Client: The target is a transcriptional regulator, or possibly one domain of it: MKNDVPNRREAAGLSQGELAEEVGVTRQTINAIERERYDPSLELAFELADHFDCRIEDLFEPELDGNGSEP

The starting binder is a nanobody: QWQLVESGGGLVQAGGSLRLSCTASGFDFDEEIMGWYRQTAGNEREWVAFITSVGLKLYADSVKGRFTISRDNAKNTVYLQMNSLKPEDTAVYYCAAIFRKRIGGRRTNYTYWGQGTPVTVSS

Co-folded model of the target and the binder:
């Protein structure tokens, strides 16, 4: 899942470990999300959005149903 | 006033499919995050899948690749297509709507629940 977490984290001056601590997950979880290897749980998506003061739709790109071909 | 009505539950054999529907009334549907929880006897409700008004979809790890959530804003309806069903998917499935509102610089969730639709997957 494409996301803006790394850009927003870096703009806030946080390491992956620092963000992980603030939202109650491991650094490995933050890294996996940033590398698009893991989709967040709903709760984690809300906590990240609250941390960055935005909507979850502002952090994570929706699946491309209009023109996208996703097998 | 506000209601969520689930339908589409029933009995199905393992490996089978069901499509759940949830129709919302009294809401401004295109501003809510909607989706599904499920509950087995003696356990807490478990998150299954949610969809936002712009089509962002999130799934629990236990259902990824088997379940697909979708929405039809013209009908105020959210669907859960459940494929490759397993006995462990047996539960009461609840439609949920989450409205997030900023109050005093903090977002607060307001969750509304349907009455539930039972799904039984036989082995």
């Amino acid at each position: 899942m494409k996301n803006d977490v790394p850009n927003r984290r870096e703009a806030a001056g946080l390491s992956q470990g620092e963000l992980a601590e603030e939202v109650g997950v491991t650094r490995q979880t933050i890294n996996a999300i940033e590398r698009e290897r893991y989709d967040p749980s709903l709760e984690l998506a809300f906590e990240l959005a609250d941390h960055f003061d935005c909507r979850i739709e502002d952090l994570f790109e929706p699946e491309l149903d209009g023109n996208g071909s996703e097998p | 006033q506000w209601q969520l009505v689930e339908s589409g539950g029933g009995l199905v054999q393992a490996g089978g499919s069901l499509r759940l529907s949830c129709t919302a009334s009294g809401f401004d549907f295109d501003e809510e995050i909607m989706g599904w929880y499920r509950q087995t006897a003696g356990n807490e409700r478990e998150w299954v899948a949610f969809i936002t008004s712009v089509g962002l979809k999130l799934y629990a790890d236990s259902v990824k690749g088997r379940f697909t959530i979708s929405r039809d804003n013209a009908k105020n309806t959210v669907y859960l297509q459940m494929n490759s069903l397993k006995p462990e998917d047996t539960a009461v499935y609840y439609c949920a709507a989450i409205f997030r509102k900023r109050i005093g610089g903090r977002r607060t969730n307001y969750t509304y629940w349907g009455q539930g639709t039972p799904v039984t997957v036989s082995s």

What does the site look like?

Consultant: The target offers hydrophobic Leu42, Phe46 and Ile56 on helices, alongside acidic Asp50 and Glu57 and several loops. The binder meets Leu42 with framework Trp47, sets CDR2 Leu56 against the target's Met1, Ile56, Phe60 and Pro62, and reaches Phe46 with CDR1 and CDR3. Numbering runs sequentially along each chain, without an antibody scheme. All structures and binding outcomes here are computed predictions, not measurements.

Client: Which way does binding move with K57R, in CDR2?

Consultant: Neither way, by prediction, so the start remains the running best. Binder Lys57 forms a salt bridge with target Asp65, whereas arginine only grazes target Met1. A new bridge from binder Arg107 to target Asp53 may compensate.

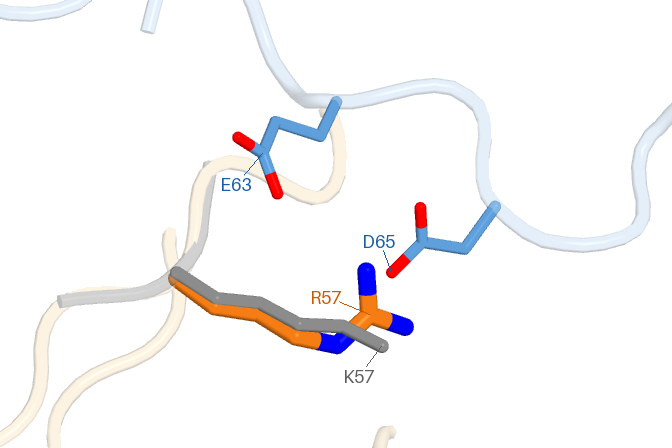
K57R beside target Glu63 and Asp65, with the old side chain gray, the new one orange and target residues blue. Only one of the repeated predictions is pictured each time, with dashes for its possible hydrogen bonds; some don't hold up in repeat predictions, and the text doesn't count them.

Client: Does F50L, also in CDR2, compromise binding?

Consultant: No, it's a predicted improvement and becomes the running best. Both side chains rest against target Leu42. Binder Lys64 gains a hydrogen bond to the target's Asp39 backbone, while binder Leu58 and Ile98 let go of target Leu42 and Phe46, respectively. The smaller leucine may let the nanobody settle differently.

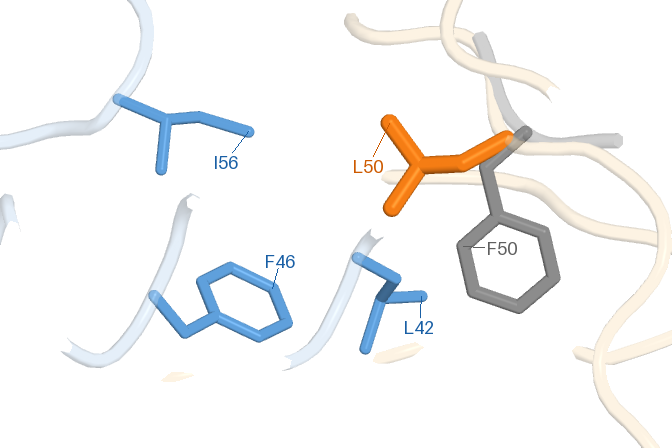
F50L with target Leu42, Phe46 and Ile56.

Client: How would I33W, in CDR1, change the interaction?

Consultant: It would be expected to weaken it greatly. Binder Ile33 lies against target Phe46, and with tryptophan the nanobody cannot be placed reliably. The double ring is probably too bulky.

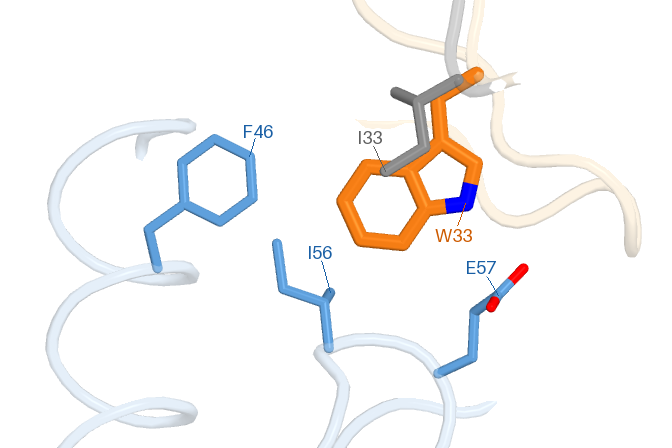
I33W with target Phe46, Ile56 and Glu57.

Client: Does K57R shift binding now that F50L is present?

Consultant: No real shift is predicted, so lysine stays. In this background binder Lys57 already lacks its salt bridge, and either side chain merely brushes target Met1.

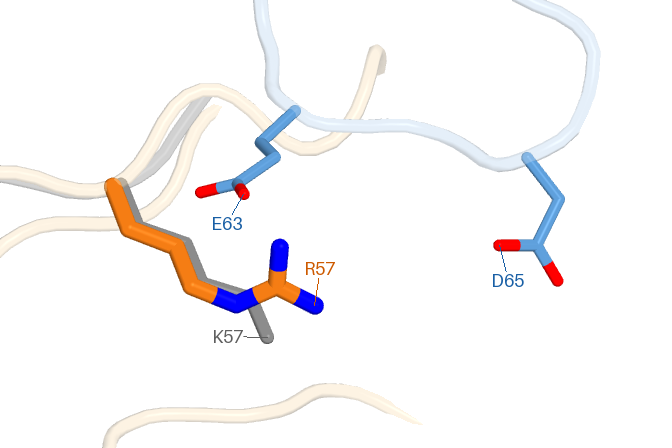
K57R in the F50L background, near target Glu63 and Asp65.

Client: Does R107N, in CDR3, compromise binding relative to the running best?

Consultant: No, it's predicted to match it, and isn't kept. A salt bridge with target Asp53 gives way to a hydrogen bond with target Asp50, plausibly an even trade between polar contacts.

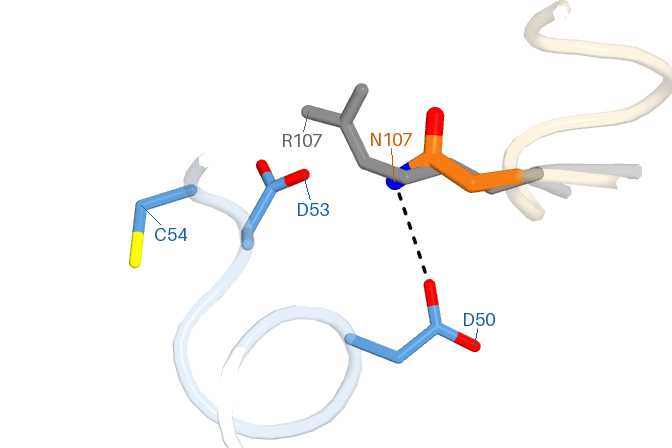
R107N with target Asp50, Asp53 and Cys54.

Client: What would K57V do to the interaction?

Consultant: It would weaken it, by prediction. Valine skims target Met1 as lysine does, but the binder shifts and its framework Asp61 loses contact with target Tyr38. Since arginine is tolerated, valine's branching near the backbone may be what disturbs CDR2.

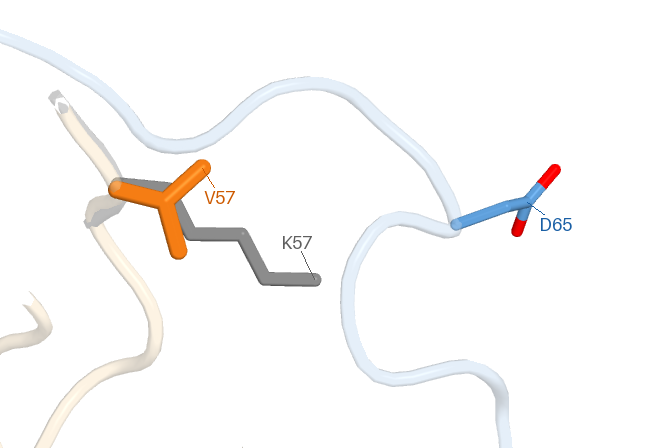
K57V near target Asp65.

Client: In which direction does the L58F variant take binding?

Consultant: Predicted binding deteriorates sharply. Leu58, in the binder's CDR2, nestles against target Met1 and Pro40, and the variant has no dependable bound arrangement. A rigid ring may not fit where leucine does.

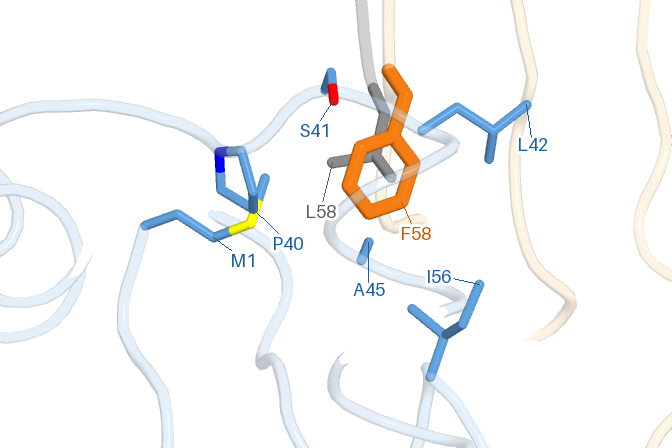
L58F with target Met1, Pro40, Leu42 and their neighbors.

Client: Is binding compromised by N109F, in CDR3?

Consultant: No, it's computed to be level, so the running best stands. Asparagine hardly reaches target Phe46, while phenylalanine presses on both it and Leu42. However, binder Ile33 loses target Phe46, and binder Arg100 loses its salt bridge to target Asp50. Gains and losses seem to cancel.

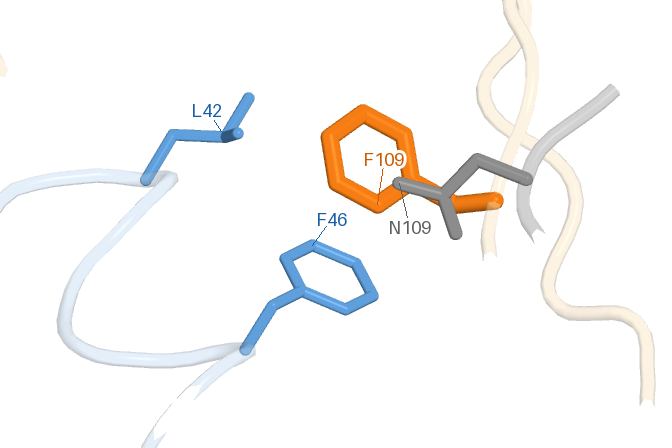
N109F with target Leu42 and Phe46.

Client: How would G55V, in CDR2, affect the interaction?

Consultant: It likely wouldn't change it, according to the prediction. Glycine and valine both make only glancing contact with target Pro62, so the added side chain appears to find nothing useful.

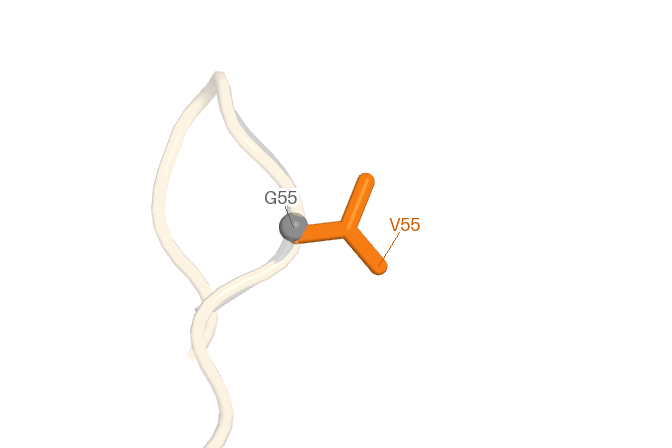
G55V, with no target residue close enough to be drawn.

Client: Which way does binding go with T52E?

Consultant: Steeply down, as modelled. Thr52, in the binder's CDR2, sits against target Ile56 and Glu57, and glutamate leaves no credible placement. A longer, negatively charged side chain could both crowd this spot and repel Glu57.

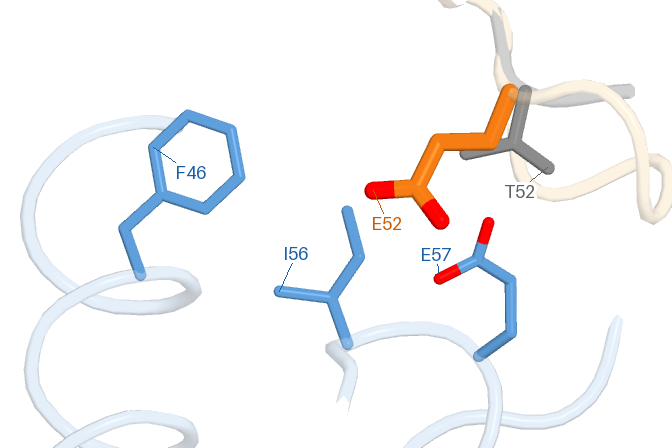
T52E laid onto the earlier design's pose, with target Phe46, Ile56 and Glu57.

Client: Does G55Y cost any binding?

Consultant: No, it's predicted to help, making F50L/G55Y the running best. Where glycine only grazes target Pro62, tyrosine lies against target Pro71. Aromatic rings pair well with proline, and tyrosine may span a gap that valine cannot.

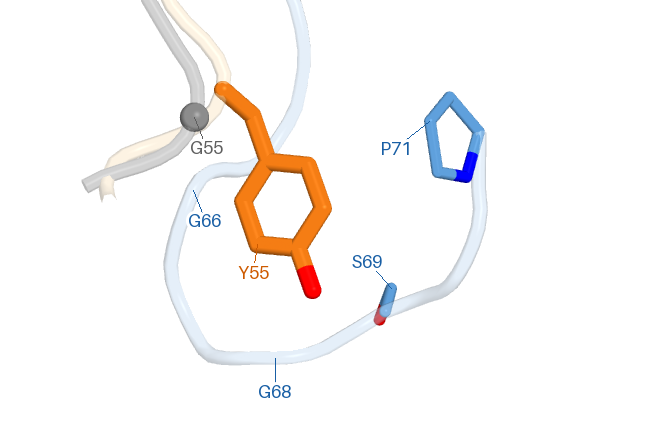
G55Y with target Gly66, Gly68, Ser69 and Pro71.

Client: How would R107Y change the interaction?

Consultant: The prediction is that it would weaken it. In the running best, binder Arg107 donates a hydrogen bond to the target's Cys54 backbone. Tyrosine instead leans on target Asp50, apparently a poor substitute.

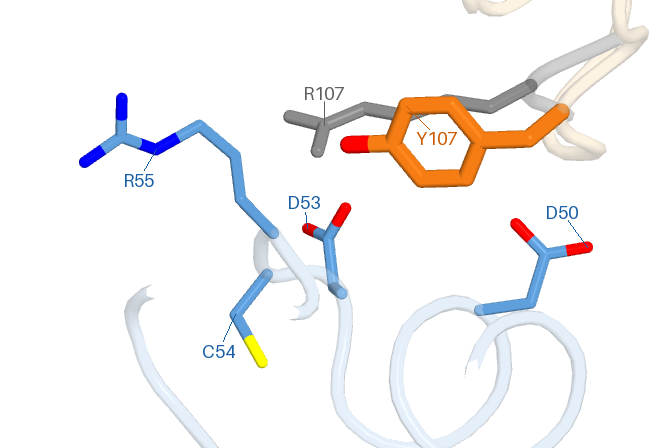
R107Y with target Asp50, Asp53, Cys54 and Arg55.

Client: What direction does binding take with L58V?

Consultant: It's expected to deteriorate badly. Leucine's fit against target Met1 and Pro40 gives way to an uncertain complex. With larger phenylalanine and smaller valine both faring poorly, this position seems to need leucine's shape as well as its hydrophobicity.

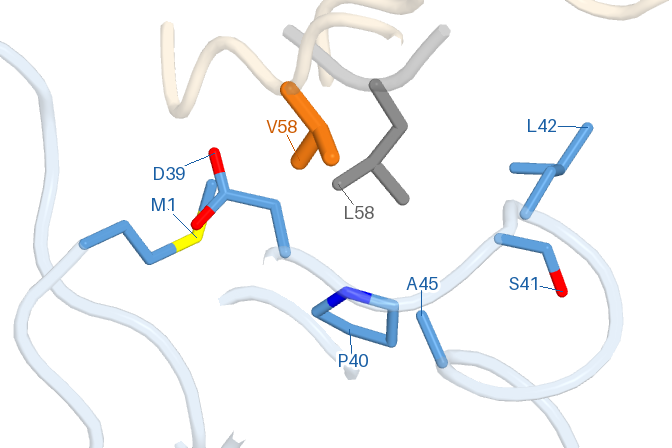
L58V with target Met1, Pro40, Leu42 and nearby residues.

Client: Does L50W compromise binding?

Consultant: Yes, severely, by prediction. Binder Leu50 touches target Leu42 and Phe46, while tryptophan yields no trustworthy pose. The order of leucine, then phenylalanine, then tryptophan suggests limited room against this hydrophobic patch.

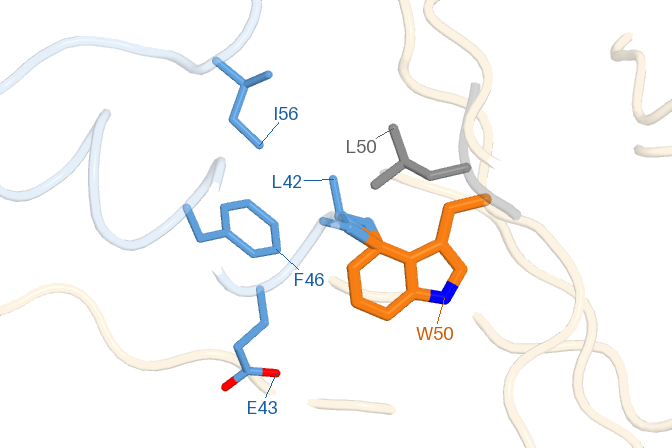
L50W with target Leu42, Glu43, Phe46 and Ile56.

Client: What would R100F, in CDR3, do to the interaction?

Consultant: It would weaken the modelled interaction. Phenylalanine keeps arginine's contact with target Phe46 but cannot form its salt bridge to target Asp50. Binder Thr52 also comes away from target Ile56.

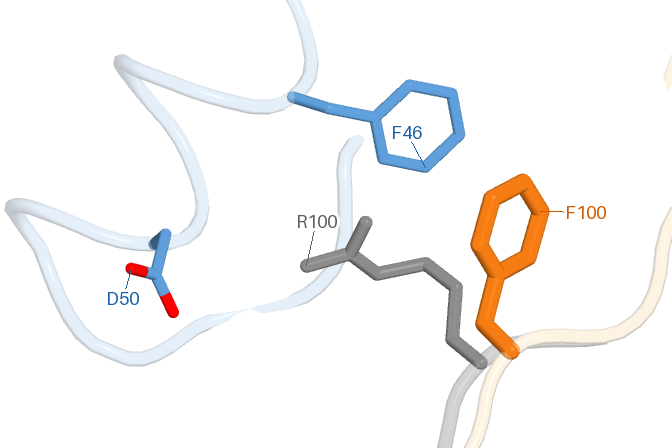
R100F with target Phe46 and Asp50.

Client: For the T52I variant, does binding rise, fall or hold?

Consultant: It's predicted to fall a long way. Threonine fits against target Ile56 and Glu57, but isoleucine gives no convincing complex. Isoleucine is uncharged, so repulsion cannot explain both mutations here. Threonine's small size or its hydroxyl may be what matters.

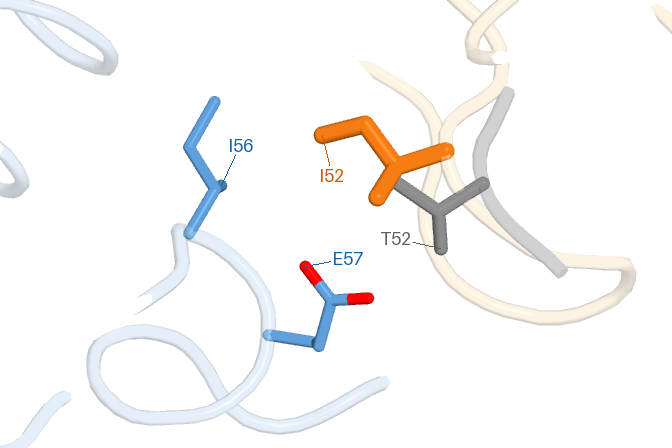
T52I with target Ile56 and Glu57.

Client: Does R107F compromise binding relative to the running best?

Consultant: Yes, the prediction says it does. Like tyrosine, phenylalanine rests on target Asp50 and gives up the hydrogen bond to the target's Cys54 backbone. This acidic edge seems to prefer a flexible polar partner to a ring.

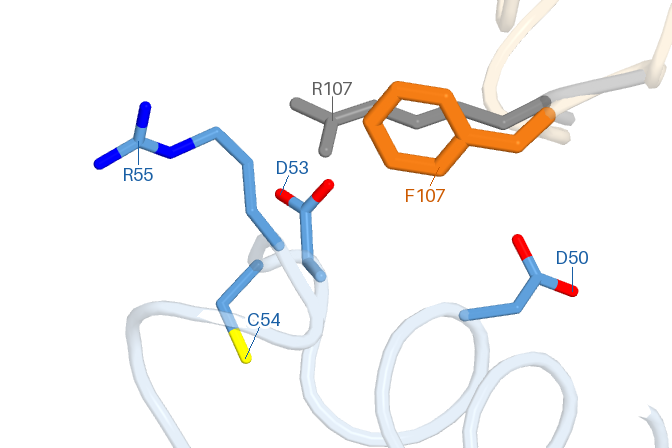
R107F with target Asp50, Asp53, Cys54 and Arg55.

Client: How would R100V change the interaction?

Consultant: It's predicted to strengthen it, and the mutation joins the running best. Valine keeps contact with target Phe46 but drops the salt bridge to target Asp50. Binder Arg102 takes over the hydrogen bond to the target's Cys54 backbone from binder Arg107, which now lies along target Phe46 and Asp50. Binder Leu50 loses its touch on Phe46. Since R100F also drops the bridge, valine's advantage may be a compactness that lets CDR3 rearrange.

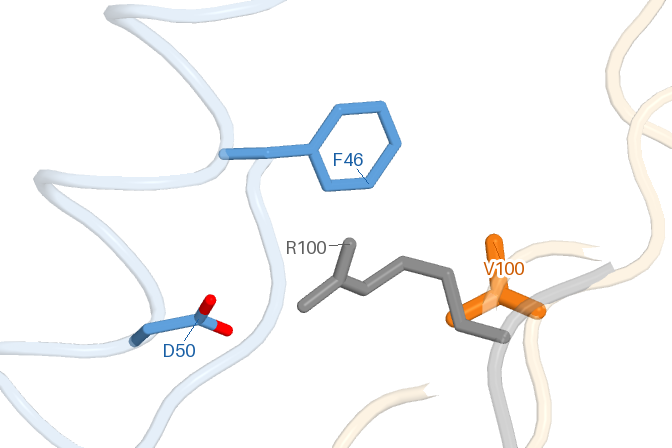
R100V with target Phe46 and Asp50.

Client: Which way does N109Q move binding?

Consultant: Downward, by prediction. Asparagine brushes target Phe46, and glutamine brushes both it and Leu42. Such faint contacts don't explain the decline.

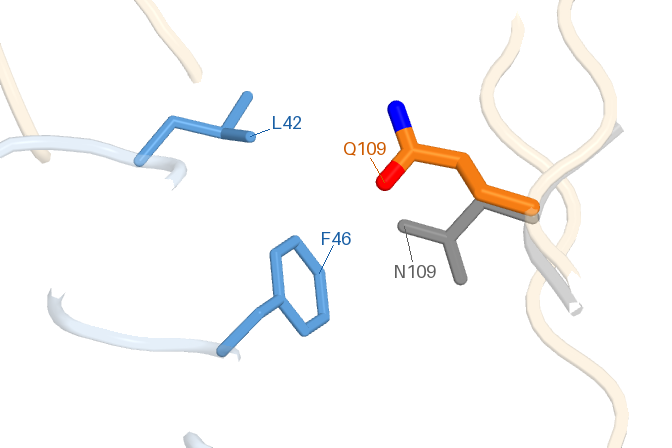
N109Q with target Leu42 and Phe46.

Client: Which design is best overall?

Consultant: F50L/G55Y/R100V, which is predicted to bind far better than the start, though confidence in its modelled interface is only moderate. Its sequence is: QWQLVESGGGLVQAGGSLRLSCTASGFDFDEEIMGWYRQTAGNEREWVALITSVYLKLYADSVKGRFTISRDNAKNTVYLQMNSLKPEDTAVYYCAAIFVKRIGGRRTNYTYWGQGTPVTVSS

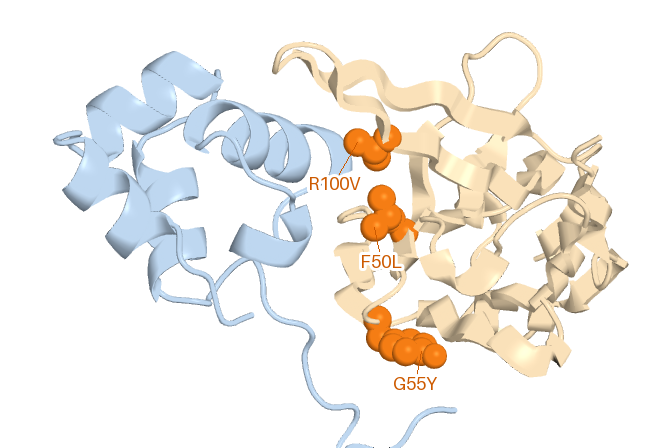
The whole final complex, with the target pale blue, the binder pale orange and the F50L/G55Y/R100V side chains as orange spheres.

Client: So what does this target want from a binder?

Consultant: The predictions favor modest aliphatic side chains against its hydrophobic patch: binder Leu50 on target Leu42, beside the existing framework Trp47, and binder Val100 on target Phe46. In CDR2, they favor keeping small, polar Thr52 by target Glu57 and Leu58 on target Met1 and Pro40. Binder Val54 and Leu56 also carry contacts, though no variant tests them or Trp47.

Around the rim, they favor an aromatic side chain reaching the target's tail: binder Tyr55 meets Pro71 when introduced and Glu70 in the final model. Polar groups suit the other edges. Binder Arg107 ends up in a salt bridge with target Asp50, while binder Arg102, Lys64 and Asp61 form hydrogen bonds with the target's Cys54 backbone, Asp39 backbone and Tyr38, respectively.

On the binder, the predictions argue most strongly against tryptophan at 33 or 50, glutamate or isoleucine at 52, and phenylalanine or valine at 58. They also disfavor aromatic rings at 100 and 107, valine at 57 and glutamine at 109. Extra bulk seems useful only where there is room for it and it displaces no good contact.